# A nanobody against transcription elongation factor GreA

The target was transcription elongation factor GreA from *Eubacterium cellulosolvens*.

Target sequence: MHDRLTRSDIRKMQEEIDHRTLVERPKILKAVQEARAQGDLSENFEYYAARKANRENNSRINYLTKMIETAIIVEDRSAEDQVGLNKKVTVKFPDEEETETYKIVTSVRADSMEGRITPNSPLGRALMGKRAGDLAHVKVNDKLEYDVEIVQVENVGEEESDTLRRF

Starting nanobody, numbered sequentially along the chain: EVQLVESGGGLVQAGGSLRLSCAASGRTSSIVLMGWFRQAPGKERTFVARIFWKNGITYYADSVKGRFTISRDNAKNTVYLQMNSLKPEDTAIYYCAALARLNPNDPYHYWGQGTQVTVSS

Computed backbone of the complex, before any changes:
């Protein structure tokens, strides 16, 4: 653990703990009780499914509480026009007009398919601290390197679509 | 097991203050966090505030932010809820709760018996 988390990340984790504790757990336990009432438990698919859901819910709660217990709280100190946490960064390859937009987030909100990347990713490392007009050199590994031009940096803050990473 | 005992409830006029206490006993070394929930008559139990035991990180429901403060005394295994600027809408039974890690992958919830808070207009 010892992930770097913002106070907003921690708040969202605590909201999920509440939902799983107050809403999901009672539903799951009721489903377990109702499935037991239906007969032979060793062949009851509904009972098995409800028990699995309970274990998964508890596992998520444990994960989130451990993340919070060990968190290294970080704050974004970047300037308004500087790449940093909760900034959207629009880039392009040199000599190309097509642009791509990414959002810099902490690891628990990362989703490469949704364009949310971390400061420690190859692209994120190259972009951190840069401003519009800068070139950033991205080194993915020993065999893949490229440059991108930073077209725009936009301070958008935390958004509702920045969902917490699943396991 | 963990046992939780609340105290400090009562009747107070709107705008007033109350301080709730919750003392934990038993296997208190397993406690991860403690907090407060409340239940008005005919309503669902709702979250009020929580505090993580080791690092003191707190969290509040939007309806109580700025008015309620949760704190802890680890030596006494006690959590407090300072409730200021009370409103009639705050009238409820207040339950102390703890999340304890009895084994690594099976969290458990403990609840107190509750203490009544009534805010008159």
């Amino acid at each position: 653990m010892h992930d770097r988390l913002t106070r907003s990340d921690i708040r969202k984790m605590q909201e999920e703990i509440d939902h799983r504790t107050l809403v999901e757990r009672p539903k799951i336990l009721k489903a377990v009780q109702e499935a037991r009432a239906q007969g032979d438990l060793s062949e009851n698919f509904e009972y098995y499914a409800a028990r699995k859901a309970n274990r998964e819910n508890n596992s998520r709660i444990n994960y989130l509480t451990k993340m919070i217990e060990t968190a290294i709280i970080v704050e974004d100190r970047s300037a308004e026009d500087q790449v940093g946490l909760n900034k959207k960064v629009t880039v392009k390859f040199p000599d190309e007009e097509e642009t791509e937009t990414y959002k810099i987030v902490t690891s628990v909100r990362a989703d490469s398919m949704e364009g949310r990347i971390t400061p420690n990713s190859p692209l994120g490392r190259a972009l951190m601290g840069k401003r519009a007009g800068d070139l950033a050199h991205v080194k993915v590994n020993d065999k893949l390197e490229y440059d991108v031009e930073i077209v725009q940096v936009e301070n958008v803050g935390e958004e509702e679509s920045d969902t917490l990473r699943r396991f | 097991e963990v046992q939780l005992v609340e105290s400090g409830g009562g009747l107070v006029q709107a705008g007033g203050s109350l301080r709730l206490s919750c003392a934990a006993s038993g296997r208190t070394s397993s406690i991860v966090l403690m907090g407060w929930f409340r239940q008005a008559p005919g309503k669902e139990r709702t979250f009020v505030a929580r505090i993580f035991w080791k690092n003191g990180i707190t969290y509040y429901a939007d309806s109580v932010k700025g008015r309620f403060t949760i704190s802890r005394d680890n030596a006494k295994n006690t959590v407090y809820l300072q409730m200021n600027s009370l409103k009639p809408e705050d009238t409820a039974i207040y339950y102390c709760a703890a999340l304890a890690r009895l084994n690594p992958n099976d969290p458990y919830h403990y609840w107190g018996q509750g203490t009544q808070v009534t805010v008159s207009s």

Every structure and outcome here was computed, so each ranking reflects a predicted interface rather than a binding experiment.

## CDR2 and the neighbouring loops

The first design changed phenylalanine 52 to tryptophan, isoleucine 57 to arginine and asparagine 105 to leucine. In CDR2, Phe52 had rested on the target's Thr65, Ile68 and Glu69, and Ile57 on its Ile10, Ile68 and Ile73; Asn105 in CDR3 grazed its Asn58 and Asn62. The design scored far below the start, with no reliable pose. A charge among those isoleucines was one plausible cause.

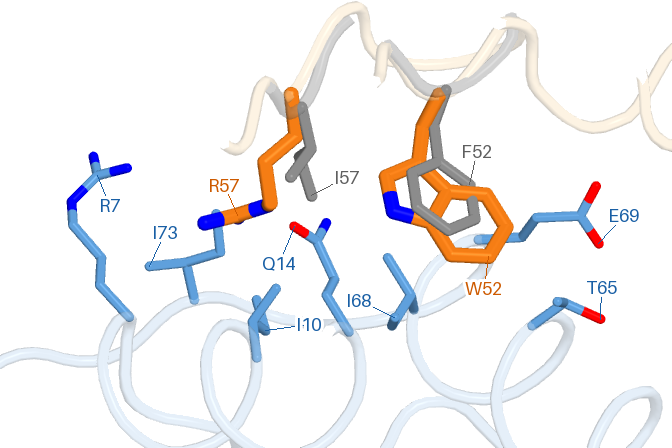
Trp52 and Arg57 overlaid on the earlier pose near target Ile10, Ile68 and Ile73, with old side chains gray, new ones orange and target residues blue. These views use one predicted model apiece and draw its polar contacts as dashes; the text counts only contacts that most of the models share.

Next came arginine 50 to glutamate, proline 104 to histidine and asparagine 105 to aspartate. Arg50 had formed a salt bridge with the target's Asp18, while the Pro104 backbone hydrogen-bonded to its Asn62, which Asn105 brushed. This ranked far worse and could not be placed confidently. Glu50 may have turned attraction to Asp18 into repulsion.

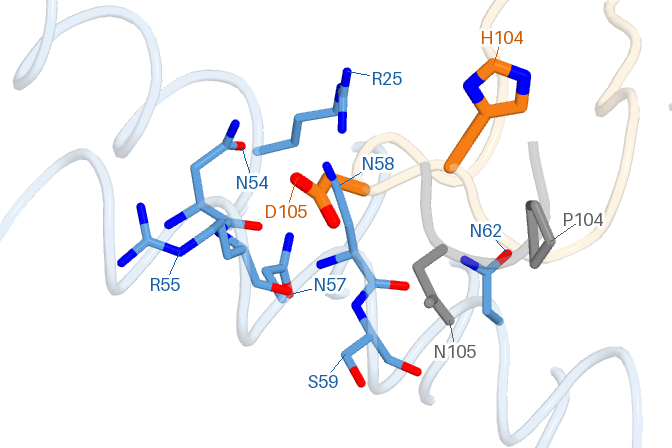
His104 and Asp105 overlaid on the earlier pose near target Asn58 and Asn62.

Valine 32 to arginine, phenylalanine 52 to threonine and leucine 99 to glutamine altered residues around the target's Thr65, which Phe52 and Leu99 covered and Val32, in CDR1, just reached. The result fell far below the incumbent, without a credible pose. Replacing so much nonpolar surface with polar groups probably hurt.

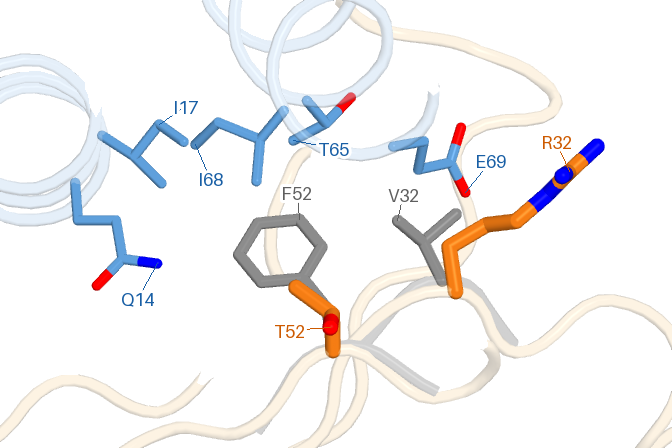
Thr52 and Arg32 overlaid on the earlier pose near target Thr65, Ile68 and Glu69.

Phenylalanine 52 to tryptophan and isoleucine 57 to arginine were then tested alone, replacing the side chains that shared the target's Ile68. The pair ranked far worse, with no dependable pose, so Leu105 had not been needed for the first design's drop.

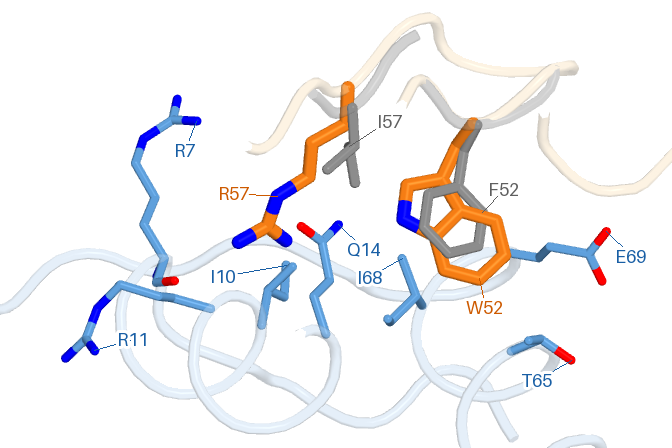
Trp52 and Arg57 overlaid on the earlier pose near target Ile10, Thr65 and Ile68.

Another design combined leucine 33 to lysine, phenylalanine 52 to serine and leucine 99 to isoleucine. All three original residues met the target's Thr65, Leu33 only faintly. It scored far below the incumbent and found no convincing pose. Serine would have left Ile68 largely uncovered, though the other mutations could have contributed.

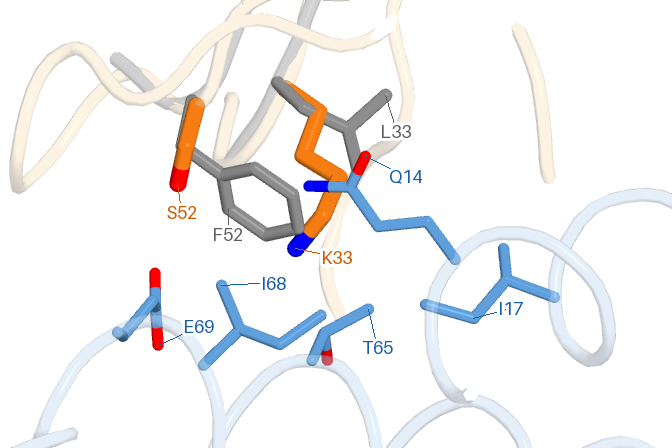
Ser52 and Lys33 overlaid on the earlier pose near target Thr65 and Ile68.

Phenylalanine 52 to tryptophan was next paired with tyrosine 59 to arginine. Across from Phe52 and its Thr65 patch, Tyr59 had lain on the target's Arg11 and Gln14 and hydrogen-bonded to Glu15. This design scored above the start and became the incumbent, carrying both mutations forward. Trp52 kept the old packing, reached the target's Ile17 and Gln14, and hydrogen-bonded to the latter; Arg59 made a salt bridge with Glu15. The larger ring seemed to span both helices, although either mutation might have supplied the gain. Its acceptance cast suspicion on Arg57 in the earlier designs.

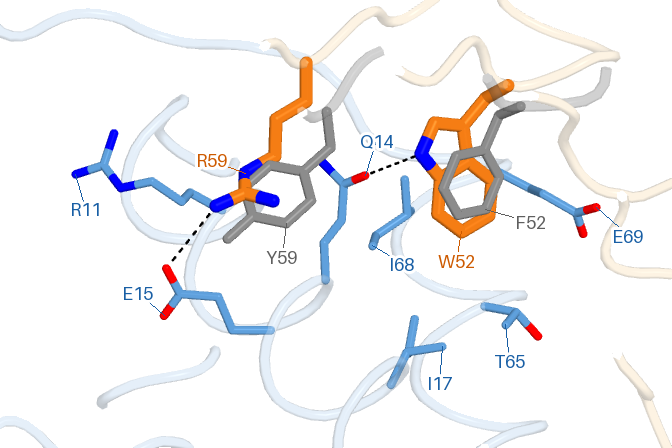
Trp52 and Arg59 with target Gln14, Glu15, Ile17 and Ile68.

## CDR3 and the adjoining CDR2 contacts

Tryptophan 52 to phenylalanine came with proline 107 to glutamine. Trp52 had spanned the helices, while Pro107 sat against the target's Ile61 and Asn62, its backbone hydrogen-bonded to Arg25. The design ranked worse than the incumbent. Phe52 no longer reached Gln14 or Ile17, Gln107 offered only a hydrogen bond to Asn62, and Arg59 lost its salt bridge. Reduced packing at either mutated site could have been responsible.

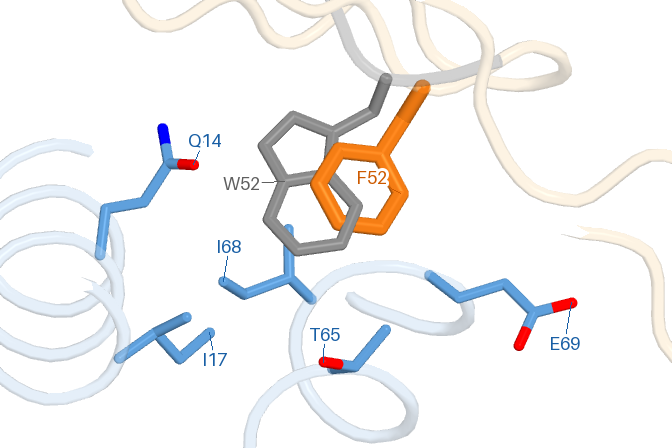
Tryptophan 52 to phenylalanine, with target Gln14, Ile17 and Ile68.

Leucine 99 to tryptophan and arginine 101 to lysine followed. Leu99 had skimmed the target's Ile17, Thr21 and Thr65; Arg101 hydrogen-bonded to Thr65, lay against Lys66 and paired with Glu69. The design scored far below the incumbent, with no trustworthy pose. Tryptophan may have crowded the interface, or lysine may have lacked arginine's ability to engage several partners.

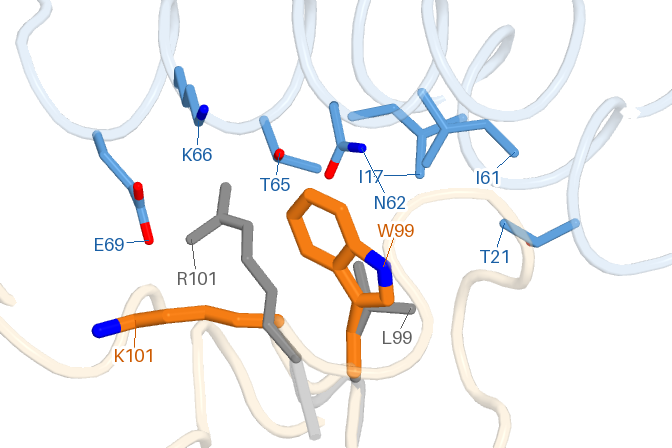
Lys101 and Trp99 overlaid on the earlier pose near target Thr21, Thr65 and Glu69.

The next design made leucine 33 to phenylalanine, lysine 54 to serine and isoleucine 57 to arginine. Only Ile57 had steady contacts, with the target's Ile10 and Ile73. It ranked far worse, and no pose was secure. Arg57 was common to three such results, suggesting that this hydrophobic patch rejected a long, charged side chain.

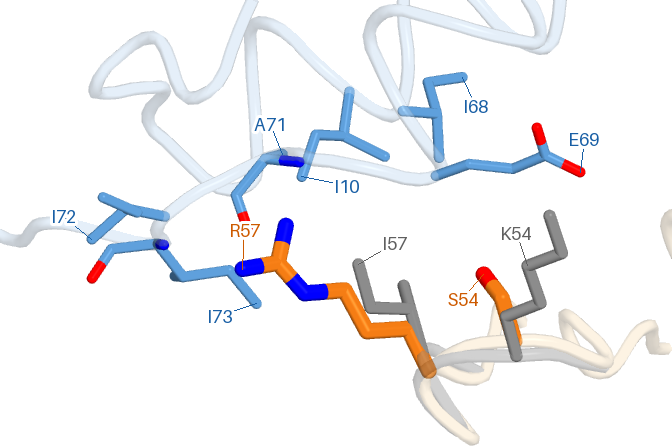
Arg57 and Ser54 overlaid on the earlier pose near target Ile10, Glu69 and Ile73.

Arginine 50 to glutamine was combined with histidine 109 to serine. Arg50 had engaged the target's Gln14 and Asp18, while His109 lay on Thr21 and Leu22 and hydrogen-bonded to the threonine. The ranking was essentially unchanged, and the incumbent stayed. Gln50 kept the Gln14 hydrogen bond, and Ser109 found one to the target's Arg25. The Asp18 salt bridge thus appeared dispensable in this setting.

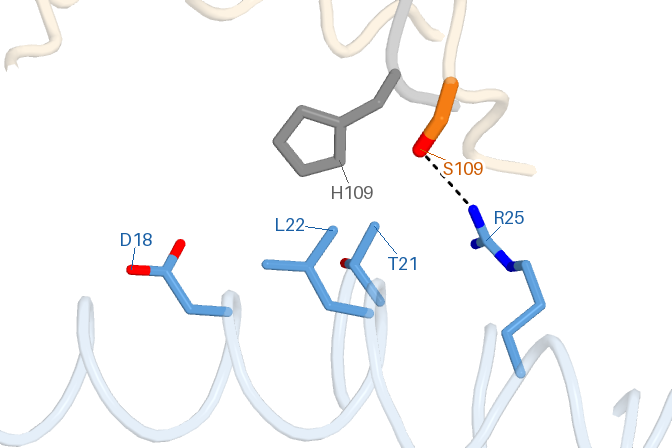
Histidine 109 to serine, with target Thr21, Leu22 and Arg25.

Proline 107 to serine and histidine 109 to proline replaced residues resting on the target's Ile61 and Leu22, respectively. The design scored far below the incumbent and yielded no reliable pose. Moving a proline may have reshaped CDR3, and serine offered little to cover Ile61.

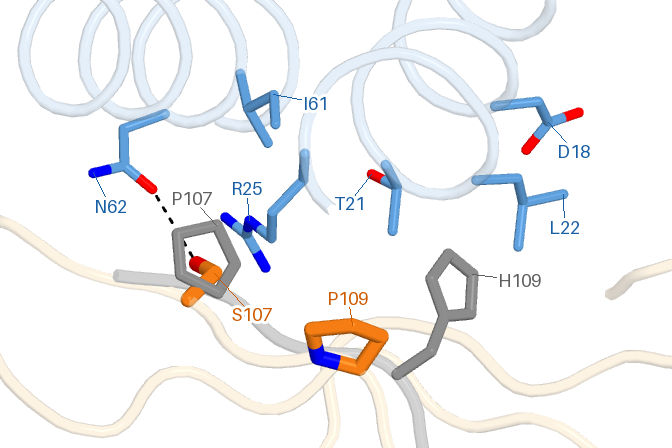
Ser107 and Pro109 with target Leu22, Arg25 and Ile61.

With proline 104 to lysine and tyrosine 108 to valine, the residues replaced were one that now grazed the target's Asn62 and one that leaned on its Arg25. This scored level with the incumbent and was not kept. Lys104 made no lasting contact and Val108 scarcely reached Arg25, suggesting that both positions were peripheral.

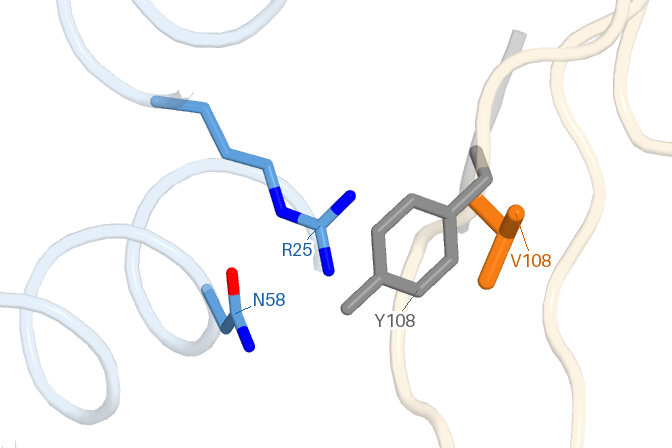
Tyrosine 108 to valine, with target Arg25 and Asn58.

## Along the helix from Arg7 to Leu22

Leucine 33 to phenylalanine, arginine 59 to tyrosine and histidine 109 to leucine came together. Leu33 had no stable partner, Arg59 lay on the target's Arg11 and Gln14 while pairing with Glu15, and His109 met Thr21 and Leu22. The design ranked better, and all three mutations passed into the new incumbent. The restored Tyr59 lay along the target's Arg7, Ile10, Arg11 and Gln14, and both it and the binder's Thr58 hydrogen-bonded to Arg7. Leu109 packed against Leu22, while Phe33 just brushed Ile17. Broader aromatic packing and a leucine pair plausibly outweighed the lost polar contacts, though no mutation was isolated.

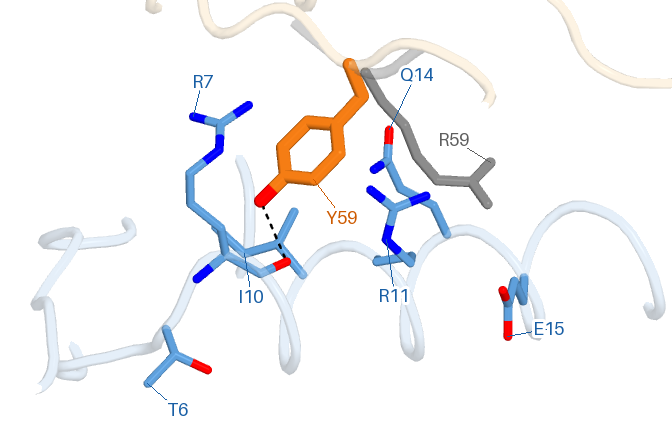
Arginine 59 to tyrosine, with target Arg7, Ile10, Arg11 and Gln14.

Arginine 50 to threonine, lysine 54 to tyrosine and asparagine 55 to histidine then altered CDR2. Arg50 had held the target's Gln14 and Asp18, Lys54 grazed Glu69, and Asn55 hydrogen-bonded to the backbone of Ile68 and Glu69. This ranked far worse. Thr50 retained only Gln14, Tyr54 still grazed Glu69, His55 hydrogen-bonded only to Ile68, and the Arg7 contacts disappeared. Since Gln50 had managed without Asp18, a wider shift of CDR2 seemed likelier to blame than the salt bridge alone.

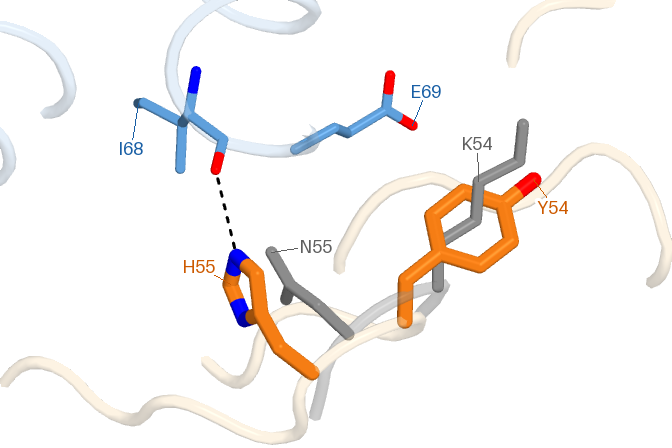
His55 and Tyr54 with target Ile68 and Glu69.

The following design carried phenylalanine 33 to tyrosine, tryptophan 52 to leucine and aspartate 106 to serine. Phe33 had brushed the target's Ile17, Trp52 spanned Gln14 to Glu69, and Asp106 paired with Arg25 and hydrogen-bonded to Asn58. It ranked about even, leaving the incumbent in place. Leu52 moved onto the target's Ile10, Tyr33 packed on Gln14, and Ser106 only skimmed Asn62. Asn55 lost its hydrogen bonds, but new packing by Leu99 and Pro107 around Thr65 may have compensated.

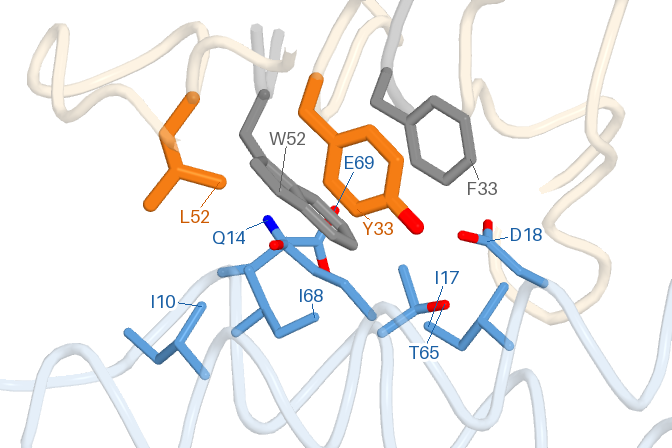
Leu52 and Tyr33 with target Ile10, Gln14 and Ile17.

## The rims around Glu69, Arg25 and Arg11

Asparagine 55 to aspartate, proline 107 to isoleucine and tyrosine 108 to arginine came next. Asn55 had bonded to the target's backbone at Ile68 and Glu69, Pro107 covered Asn58, Ile61 and Asn62, and Tyr108 brushed Arg25. The design scored alongside the incumbent and was set aside. Asp55 lost those bonds and Arg108 remained marginal. Ile107 preserved the backbone bond to Arg25 and the packing on Ile61 and Asn62, suggesting that another nonpolar residue could replace proline.

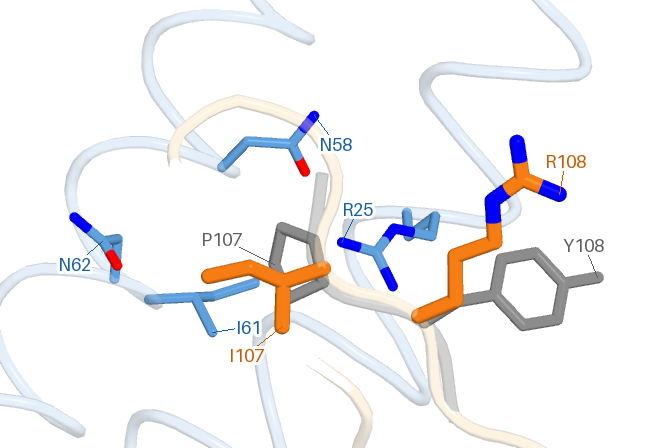
Ile107 and Arg108 with target Arg25, Ile61 and Asn62.

Phenylalanine 33 to tyrosine returned with tyrosine 59 to histidine and proline 104 to tyrosine. Tyr59 had stretched from the target's Arg7 to Gln14, while Phe33 and Pro104 lightly touched Ile17 and Asn62, respectively. The ranking hardly moved, and the incumbent remained. His59 lost Arg7 but still packed on Arg11 and Gln14, hydrogen-bonding to the latter, which apparently sufficed. Neither new tyrosine made substantial contact.

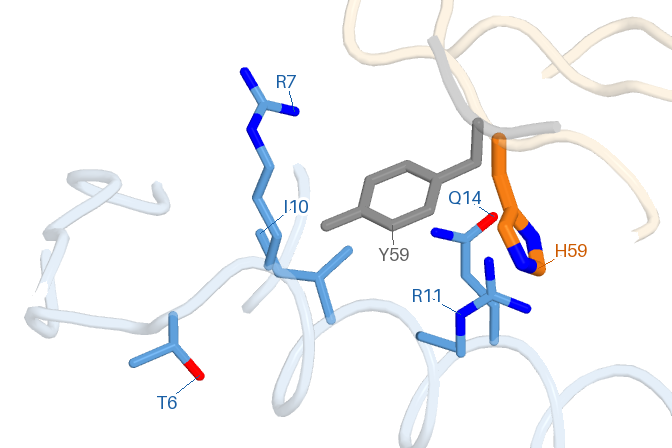
Tyrosine 59 to histidine, with target Arg7, Arg11 and Gln14.

Tyrosine 59 to lysine was joined by arginine 101 to phenylalanine and proline 104 to glycine. Tyr59 had covered the target's Arg11 and its neighbours, Arg101 bonded to Asn62, Thr65 and Glu69, and Pro104 grazed Asn62. The design scored far below the incumbent. Lys59 left Arg7 and Arg11 for a salt bridge with Asp18, Phe101 merely packed on Asn62 and Thr65, and Gly104 made no steady contact. Arg50 and Trp52 also lost their hydrogen bonds to Gln14. Losing the polar network of Arg101 was a plausible cause, though not an isolated one.

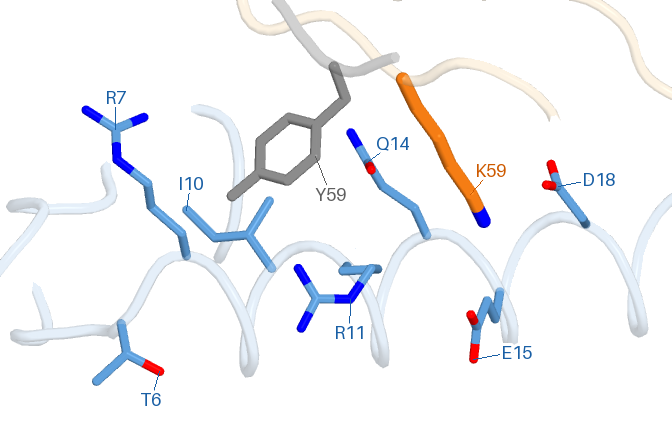
Tyrosine 59 to lysine, with target Arg11, Gln14 and Asp18.

## What GreA wanted from a binder

The best design carried leucine 33 to phenylalanine, phenylalanine 52 to tryptophan and histidine 109 to leucine, with Tyr59 restored. It ranked far better than the start, and its predicted interface was moderately confident.

Final sequence: EVQLVESGGGLVQAGGSLRLSCAASGRTSSIVFMGWFRQAPGKERTFVARIWWKNGITYYADSVKGRFTISRDNAKNTVYLQMNSLKPEDTAIYYCAALARLNPNDPYLYWGQGTQVTVSS

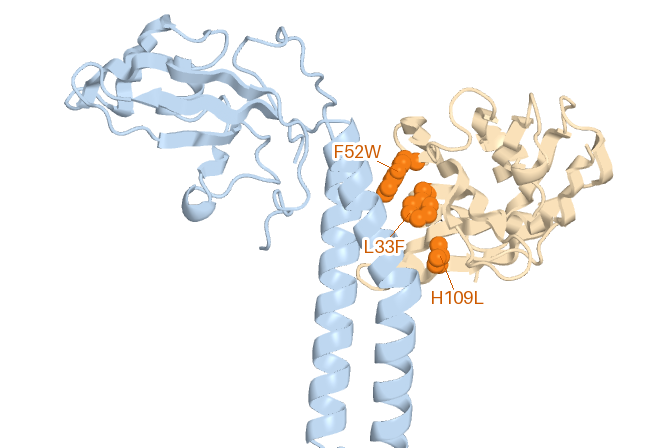
The whole final complex, with the target pale blue, the binder pale orange and side chains differing from the start as orange spheres.

The predictions favored a large hydrophobic residue at binder position 52, with tryptophan linking the target's Gln14 and Ile17 to Thr65 and Ile68, although leucine was tolerated in one combination. They favored isoleucine at 57 beside the target's Ile73, and tyrosine or histidine at 59 along its Arg11 and Gln14. In CDR3, proline or isoleucine at 107 suited the target's Ile61, and leucine at 109 suited its Leu22.

Among polar contacts, the predictions favored keeping the binder's Arg101 against the target's Glu69, and arginine or glutamine at 50 to hydrogen-bond with Gln14. Binder positions 104 and 108 appeared permissive, and the bonds made by Asn55 and Asp106 could be lost in some combinations.

The predictions argued most consistently against arginine at 57. Small polar residues at 52 or 107, glutamate at 50, proline at 109 and replacements of Leu99 or Arg101 also appeared only in poorer designs, though always alongside other mutations.